Researcher: How does a nanobody grip a patch of largely greasy helices and loops with a lysine in its midst? The target is a YqcC family protein from Shewanella.

Target sequence: MPFLATEKLLLALEVELKALGMWSTTAPDEAALTSQVPFACDSMAFEAWLQFILLPKMRLLIEAQMPLPSSIATAPMAEHVWGEAPTYRNLITLLRALDELLTKQAR

Starting nanobody: QVQLQESGGGSVQAGGSLRLSCVASGSISSRLDFDWYRQAPGKQRELVAGIDSDGSTNYGDFVKGRFTISRDNAKNTVYLQMDSLKPEDTAVYYCAADILRYPSFPNFYWGHGTQVTVSS

The predicted pose of the binder on its target:
């Protein structure tokens, strides 16, 4: 499992979210956290899903030395939400790197 | 490393009962959330029941009160009590586990499955 490489990407994602002003001090409510829809897109913004679901979940999997997911497809979702706007290019690039890393380690 | 082993499957007459067990091995098994899924031939895998690490439960709509999920953390085991079984319940049943479960995030740990066959 490529835990170190994944940790570095997760840190880079957090840094980029903060640099873009997308890091919130207010967590989503319980209903949003238990959404059954992919990326909780019915109840929170994608950047909130990255901050409050993806990052904490991935970090706990690494801490517990559990298998990482083989496919999350975060980059397609980011491209859907933000398009090709230059402001989000670095963030989307990091999400592509994460998706690719996870796909390679699965098989 | 988490490993999941299902048991308790088999053949039963309609109206009968079975109890499935899933034993989790690994140092963090008490922190896991568990799900039971099933997959009948030619159908998509579907959620049967889930139980999180604090004991909260949820059920698929088709269960209609017939199945009960429970856990025994001392034995690192999750159970699915299946009552009033119908031929439509015939499927392979899979135990799945996750840590810090968010339903919008996919589950990662699957057992090998146990066959349940319900005869009319």
């Amino acid at each position: 499992m490529p835990f170190l490489a994944t940790e570095k990407l997760l840190l880079a994602l957090e840094v980029e979210l903060k640099a873009l002003g997308m890091w919130s001090t207010t967590a989503p409510d319980e209903a949003a956290l238990t959404s059954q829809v992919p990326f909780a897109c019915d109840s929170m913004a994608f950047e909130a899903w990255l901050q409050f679901i993806l990052l904490p979940k991935m970090r706990l999997l690494i801490e517990a030395q559990m298998p990482l997911p083989s496919s999350i497809a975060t980059a397609p979702m980011a491209e859907h939400v933000w398009g090709e706007a230059p402001t989000y290019r670095n963030l989307i690039t990091l999400l592509r790197a994460l998706d690719e890393l996870l796909t390679k380690q699965a098989r | 490393q988490v490993q999941l082993q299902e048991s308790g499957g088999g053949s039963v007459q309609a109206g009968g009962s079975l109890r499935l067990s899933c034993v989790a091995s690994g140092s963090i098994s008490s922190r896991l959330d568990f799900d039971w899924y099933r997959q009948a031939p030619g159908k998509q895998r579907e959620l049967v029941a889930g139980i999180d690490s604090d004991g909260s439960t949820n059920y698929g709509d088709f269960v209609k009160g017939r199945f009960t999920i429970s856990r025994d953390n001392a034995k690192n085991t999750v159970y699915l009590q299946m009552d009033s079984l119908k031929p439509e319940d015939t499927a392979v049943y899979y135990c799945a586990a996750d840590i810090l479960r968010y339903p919008s995030f996919p589950n990662f740990y699957w057992g090998h499955g146990t066959q349940v066959t319900v005869s009319s």

Modeller: It has to cover nonpolar surface while giving polar groups partners. Every structure and binding effect here is a computed prediction, not a measurement. Numbering is sequential along each chain, not by an antibody scheme.

Researcher: The first round changes the binder's Asp98 to Arg in CDR3, where it forms a salt bridge with target Lys57. How does binding shift, if at all?

Modeller: The prediction shifts sharply downward. No reliable pose emerges, plausibly because two positive charges now face each other. The starting design stays.

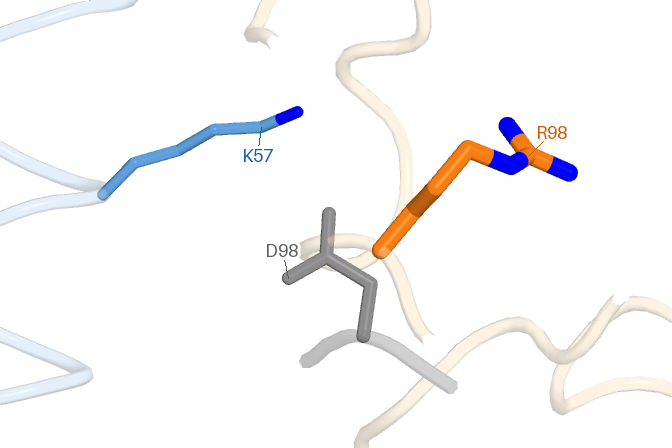
Asp98 to Arg beside target Lys57, with the old side chain gray, the new one orange and target residues blue. Throughout, dashed lines are the polar contacts of just the one model drawn; the text goes by what most predictions agree on, which may be fewer bonds.

Researcher: Tyr109, in CDR3, rests against the target's Met66 and Pro67. Does Tyr109 to Leu reduce affinity?

Modeller: No, predicted affinity rises greatly, making this the best design so far. Leucine keeps both contacts, while binder Gln1 reaches Pro67 and binder Arg31 pairs with target Glu63. A smaller side chain may let the nanobody settle better.

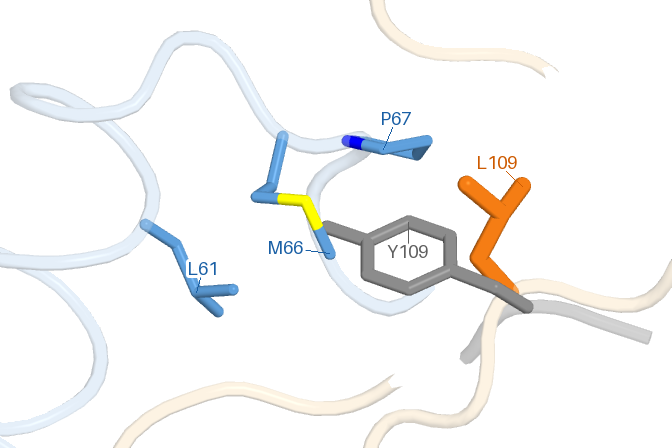
Tyr109 to Leu, with target Leu61, Met66 and Pro67.

Researcher: Next come Ser104 to Tyr and Asn107 to Trp, both in CDR3. The serine hydrogen-bonds to target Ser35 and Trp49 and touches Ala40. The asparagine meets Leu61 and Pro69 and bonds to Pro67's backbone. What is the consequence?

Modeller: Greatly reduced binding is predicted, with no dependable pose, so both are dropped. Crowding is plausible, but either ring could be responsible.

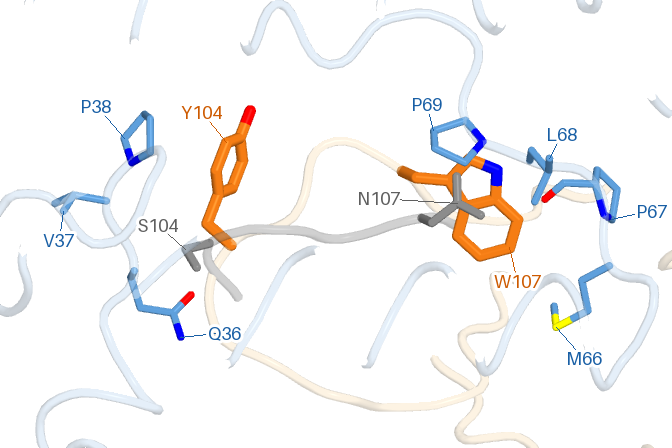
Ser104 to Tyr and Asn107 to Trp, with target Gln36 to Pro38 and Met66 to Pro69.

Researcher: Now Leu100 to Tyr with Phe105 to Trp, again in CDR3. Leu100 touches target Pro56, Lys57 and Leu60, while Phe105 sits among Trp49, Ile53, Leu54, Lys57, Met58, Pro69 and Ile72. Is affinity enhanced over the best design so far?

Modeller: No, it is predicted to be much diminished, and neither is kept. Tyr100 retains only Leu60, and Trp105 loses Ile53. The larger rings may fit poorly, though their effects can't be separated.

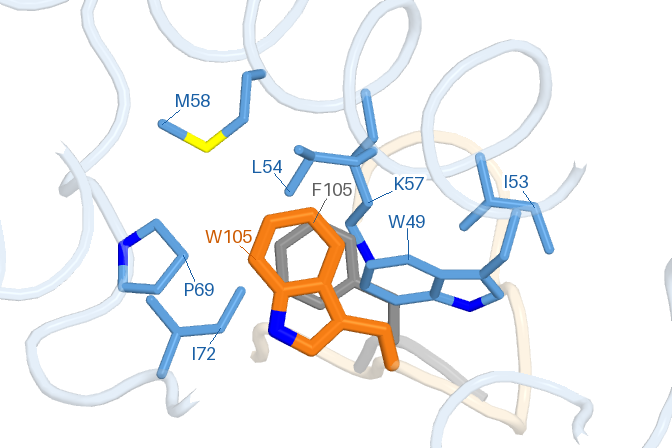
Phe105 to Trp, with target Trp49, Ile53, Met58 and neighbouring residues.

Researcher: Binder Leu109 lies against target Met66 and Pro67. Is Leu109 to Trp a gain in affinity?

Modeller: No, it lowers predicted affinity, so leucine stays. Tryptophan touches the same residues, but the binder's Gln1 and Val2 lose contact and the Arg31 salt bridge disappears. Its bulk perhaps displaces the nearby N-terminus.

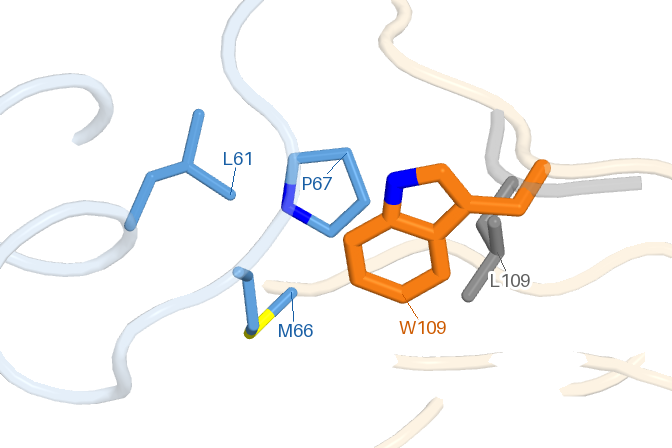
Leu109 to Trp, with target Leu61, Met66 and Pro67.

Researcher: Take Leu32 to Phe in CDR1 and Phe108 to Lys in CDR3. Leu32 touches target Met66, while Phe108 has no consistent partner in the current design. Is binding tightened or loosened?

Modeller: Tightened, by the look of the prediction, and both carry forward. Phe32 covers Ala64 as well as Met66, binder Ile28 meets target Glu63, and Lys108 makes no lasting contact. Broader nonpolar coverage could explain it, but neither replacement is tested alone.

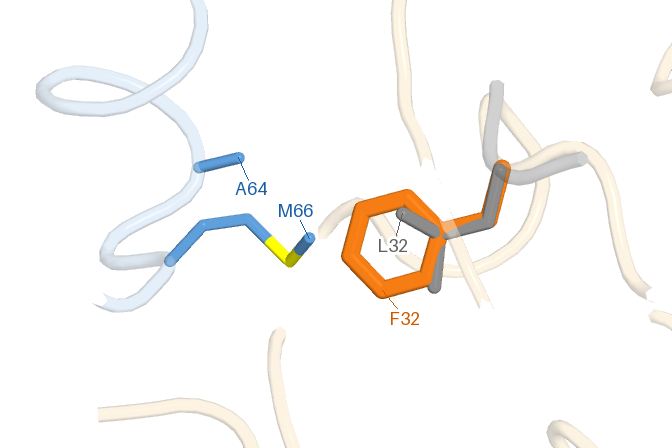
Leu32 to Phe, with target Ala64 and Met66.

Researcher: With Leu109 still on target Met66 and Pro67, which way does Leu109 to Tyr shift binding?

Modeller: Downward, in the model, so leucine remains. Tyrosine touches only Pro67, which binder Gln1 no longer reaches. Both aromatics tried here trail leucine, suggesting that this spot suits a compact aliphatic side chain.

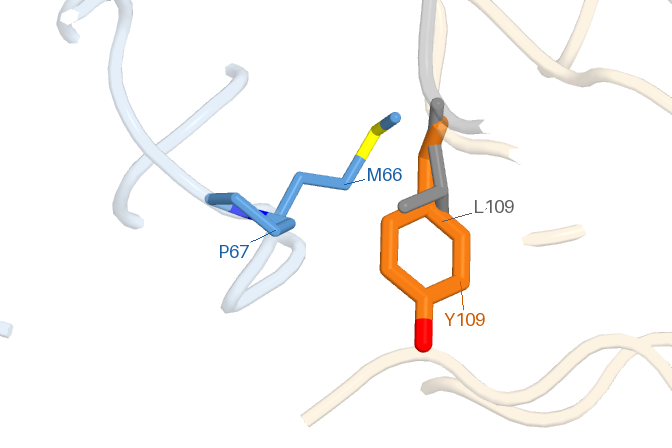
Leu109 to Tyr, with target Met66 and Pro67.

Researcher: Binder Ser104 bonds to the target's Ser35 backbone and to Trp49, beside Ala40. Does Ser104 to Phe reduce affinity?

Modeller: Yes, predicted affinity falls steeply, and serine stays. The ring lies against Gln36, Val37 and Pro38 instead, and both hydrogen bonds are gone. The site seems to need something small and polar, which would also fit the earlier Tyr104 result.

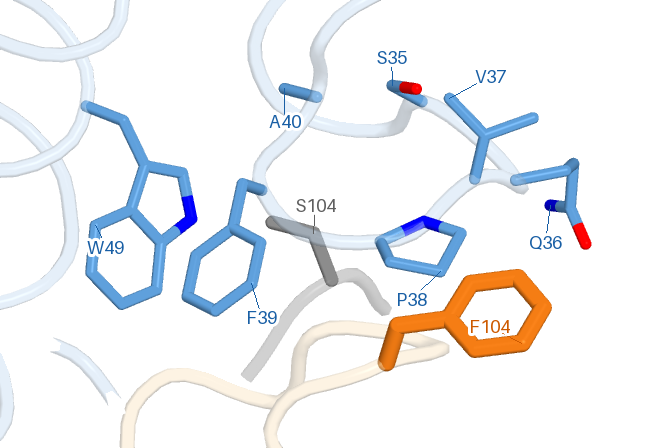
Ser104 to Phe, with target Ser35 to Ala40 and Trp49.

Researcher: Binder Phe105 fills the pocket lined by target Trp49, Ile53, Met58 and their neighbours. Summarise the effect of Phe105 to Tyr.

Modeller: Strongly reduced binding is expected, so it is discarded. The contacts are unchanged and don't explain the drop. My inference is that burying a hydroxyl among greasy side chains is costly.

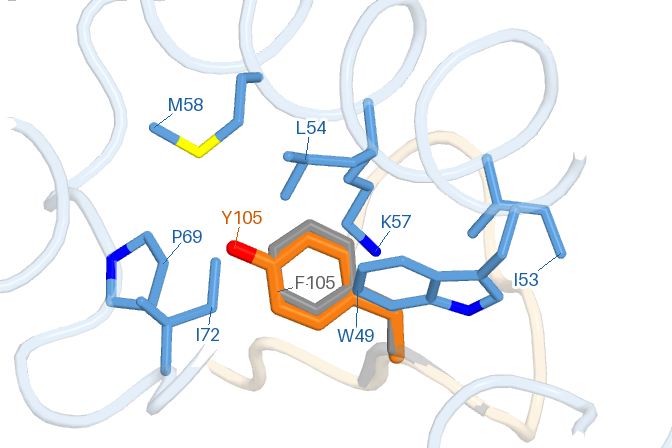
Phe105 to Tyr, with target Trp49, Ile53, Leu54, Met58 and Ile72.

Researcher: Pro106, in CDR3, only grazes target Lys57. Does Pro106 to Asp enhance affinity?

Modeller: No, modelled affinity is diminished, and proline is retained. Aspartate gains hydrogen bonds to target Ser70, so contacts alone don't account for this. Proline's rigidity may help shape the loop.

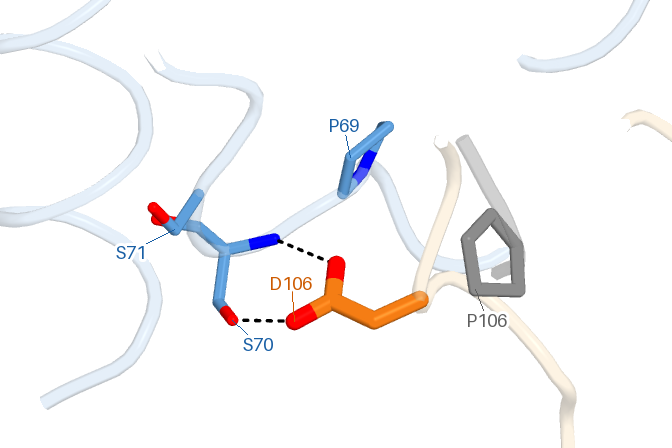
Pro106 to Asp near target Pro69, Ser70 and Ser71, with the old binder laid onto the new pose.

Researcher: Returning to the target pocket around Trp49 and Met58, is the binder's Phe105 to Arg a gain?

Modeller: No, predicted affinity drops heavily and no convincing pose forms, so phenylalanine stays. A positive charge probably suits neither the nonpolar lining nor nearby Lys57.

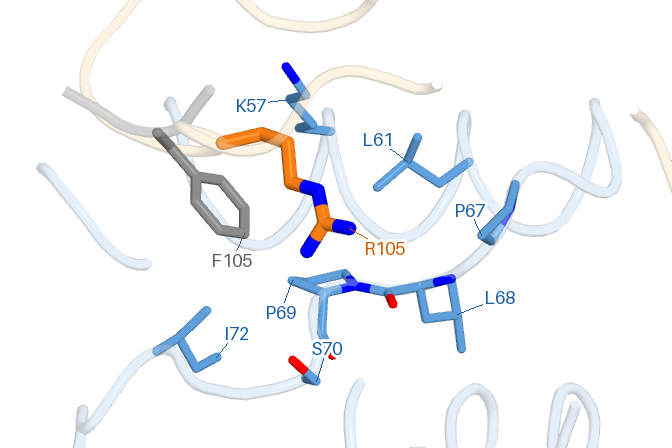
Phe105 to Arg near target Lys57, Leu61, Pro69 and Ile72, with the variant laid onto the earlier design's pose.

Researcher: Arg101, in CDR3, just brushes target Lys57. Does Arg101 to Pro tighten or loosen binding?

Modeller: Seemingly neither, in the prediction, and arginine stays. Proline makes equally marginal contact, so this side chain probably contributes little.

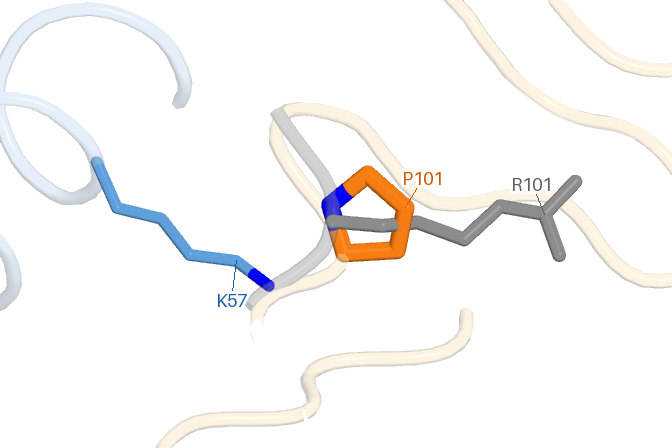
Arg101 to Pro, with target Lys57.

Researcher: Consider Ala97 to Val with Phe105 to His, both in CDR3. Ala97 scarcely meets target Met66, and Phe105 occupies its pocket. Does binding shift?

Modeller: It shifts far downward in the model, without a trustworthy pose, and both are dropped. Polar histidine may suit the pocket badly, as other results at 105 suggest, but valine could contribute.

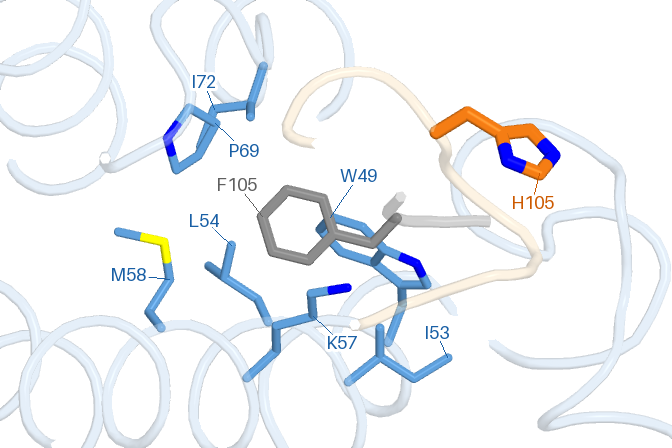
Phe105 to His among target Trp49, Ile53 and Met58, with the variant laid onto the earlier design's pose.

Researcher: Binder Asn107 touches target Leu61 and Pro69 and hydrogen-bonds to Pro67's backbone. Does Asn107 to Tyr reduce affinity?

Modeller: No, predicted affinity increases, giving a new best design so far. Tyrosine keeps those interactions and adds Lys57 and Met66, apparently covering more surface without sacrificing the hydrogen bond. Tryptophan appeared here only alongside Tyr104, so its own effect remains unknown.

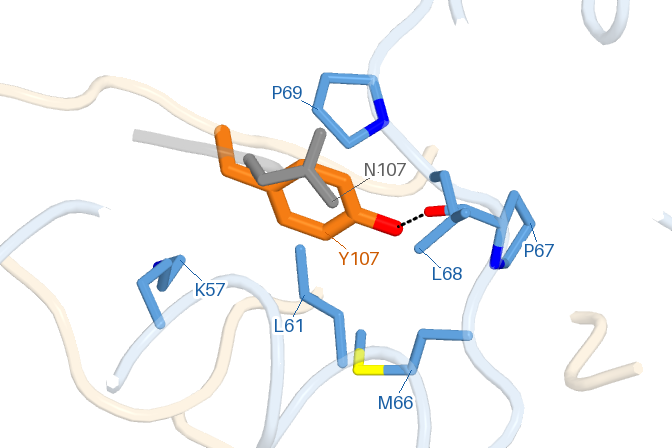
Asn107 to Tyr, with target Lys57, Leu61 and Met66 to Pro69.

Researcher: In CDR3, Ile99 touches target Leu60, Leu61 and Met66 and bonds through its backbone to Lys57, while Pro103 meets Thr34 and Gln36. What follows from Ile99 to Val with Pro103 to Asn?

Modeller: Essentially unaltered binding is predicted, so neither is adopted. Valine preserves isoleucine's contacts, and asparagine trades Thr34 for a hydrogen bond to Gln36. Both look tolerated, though opposing effects could cancel.

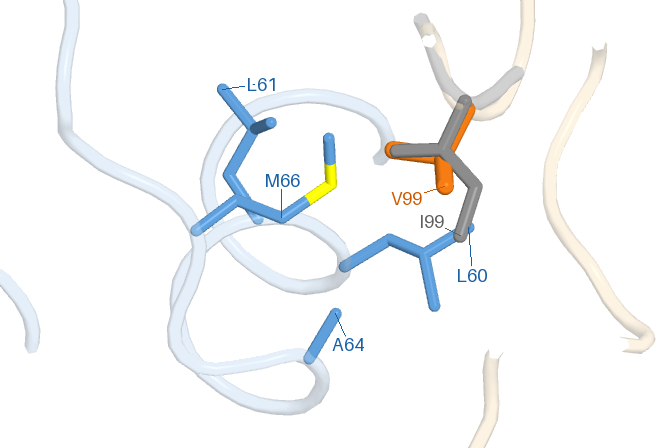
Ile99 to Val, with target Leu60, Leu61, Ala64 and Met66.

Researcher: Binder Phe32 covers target Ala64 and Met66, and Ile99 covers Leu60, Leu61 and Met66. Does Phe32 to Val with Ile99 to Tyr enhance affinity?

Modeller: No, computed affinity is greatly diminished, and both are rejected. Val32 has no stable contact, and Tyr99 exchanges Leu61 and Met66 for Ala64. Losing both contacts with Met66 may matter, but the cost can't be assigned to either replacement.

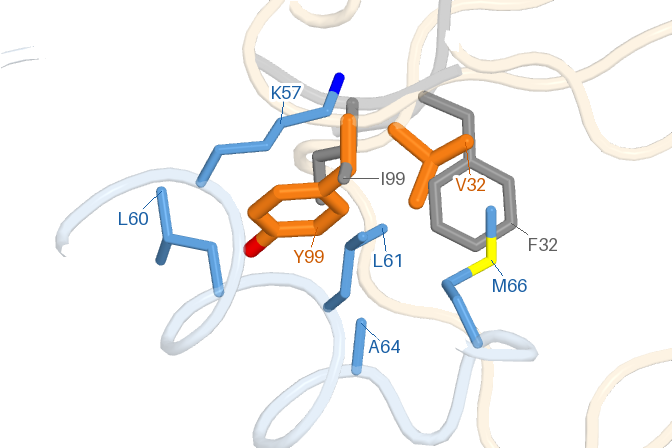
Phe32 to Val and Ile99 to Tyr, with target Lys57, Leu60, Leu61, Ala64 and Met66.

Researcher: Which design comes out best overall?

Modeller: The one carrying Tyr109 to Leu, Leu32 to Phe, Phe108 to Lys and Asn107 to Tyr. It is predicted to bind far better than the start, with a confidently modelled interface.

Final sequence: QVQLQESGGGSVQAGGSLRLSCVASGSISSRFDFDWYRQAPGKQRELVAGIDSDGSTNYGDFVKGRFTISRDNAKNTVYLQMDSLKPEDTAVYYCAADILRYPSFPYKLWGHGTQVTVSS

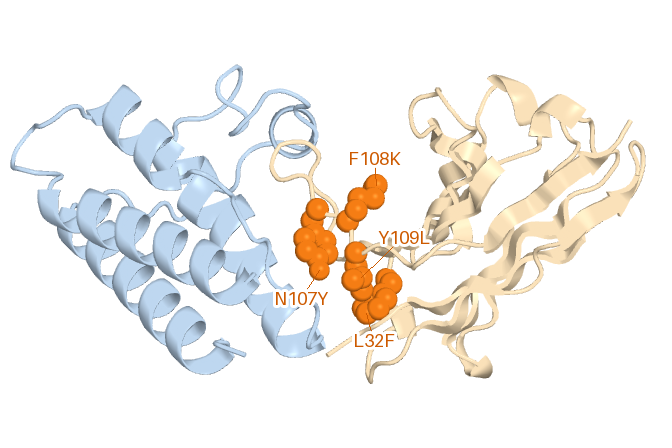
The final complex, with the target pale blue, the binder pale orange and side chains that differ from the start as orange spheres.

Researcher: What does this target want from a binder?

Modeller: The predictions favor an interface carried mainly by CDR3, with acidic Asp98 facing target Lys57, small polar Ser104 bonding to Ser35 and Trp49, and Phe105 in the nonpolar pocket. Around the target's Leu60, Met66 and Pro67, they favor aliphatic residues at binder positions 99, 100 and 109, Tyr107 for its ring and hydrogen bond, and probably Phe32. Proline is preferred to aspartate at 106, while 101 and perhaps 103 look permissive. They disfavor a positive charge at 98, aromatics at 104 or 109, and polar or charged groups at 105.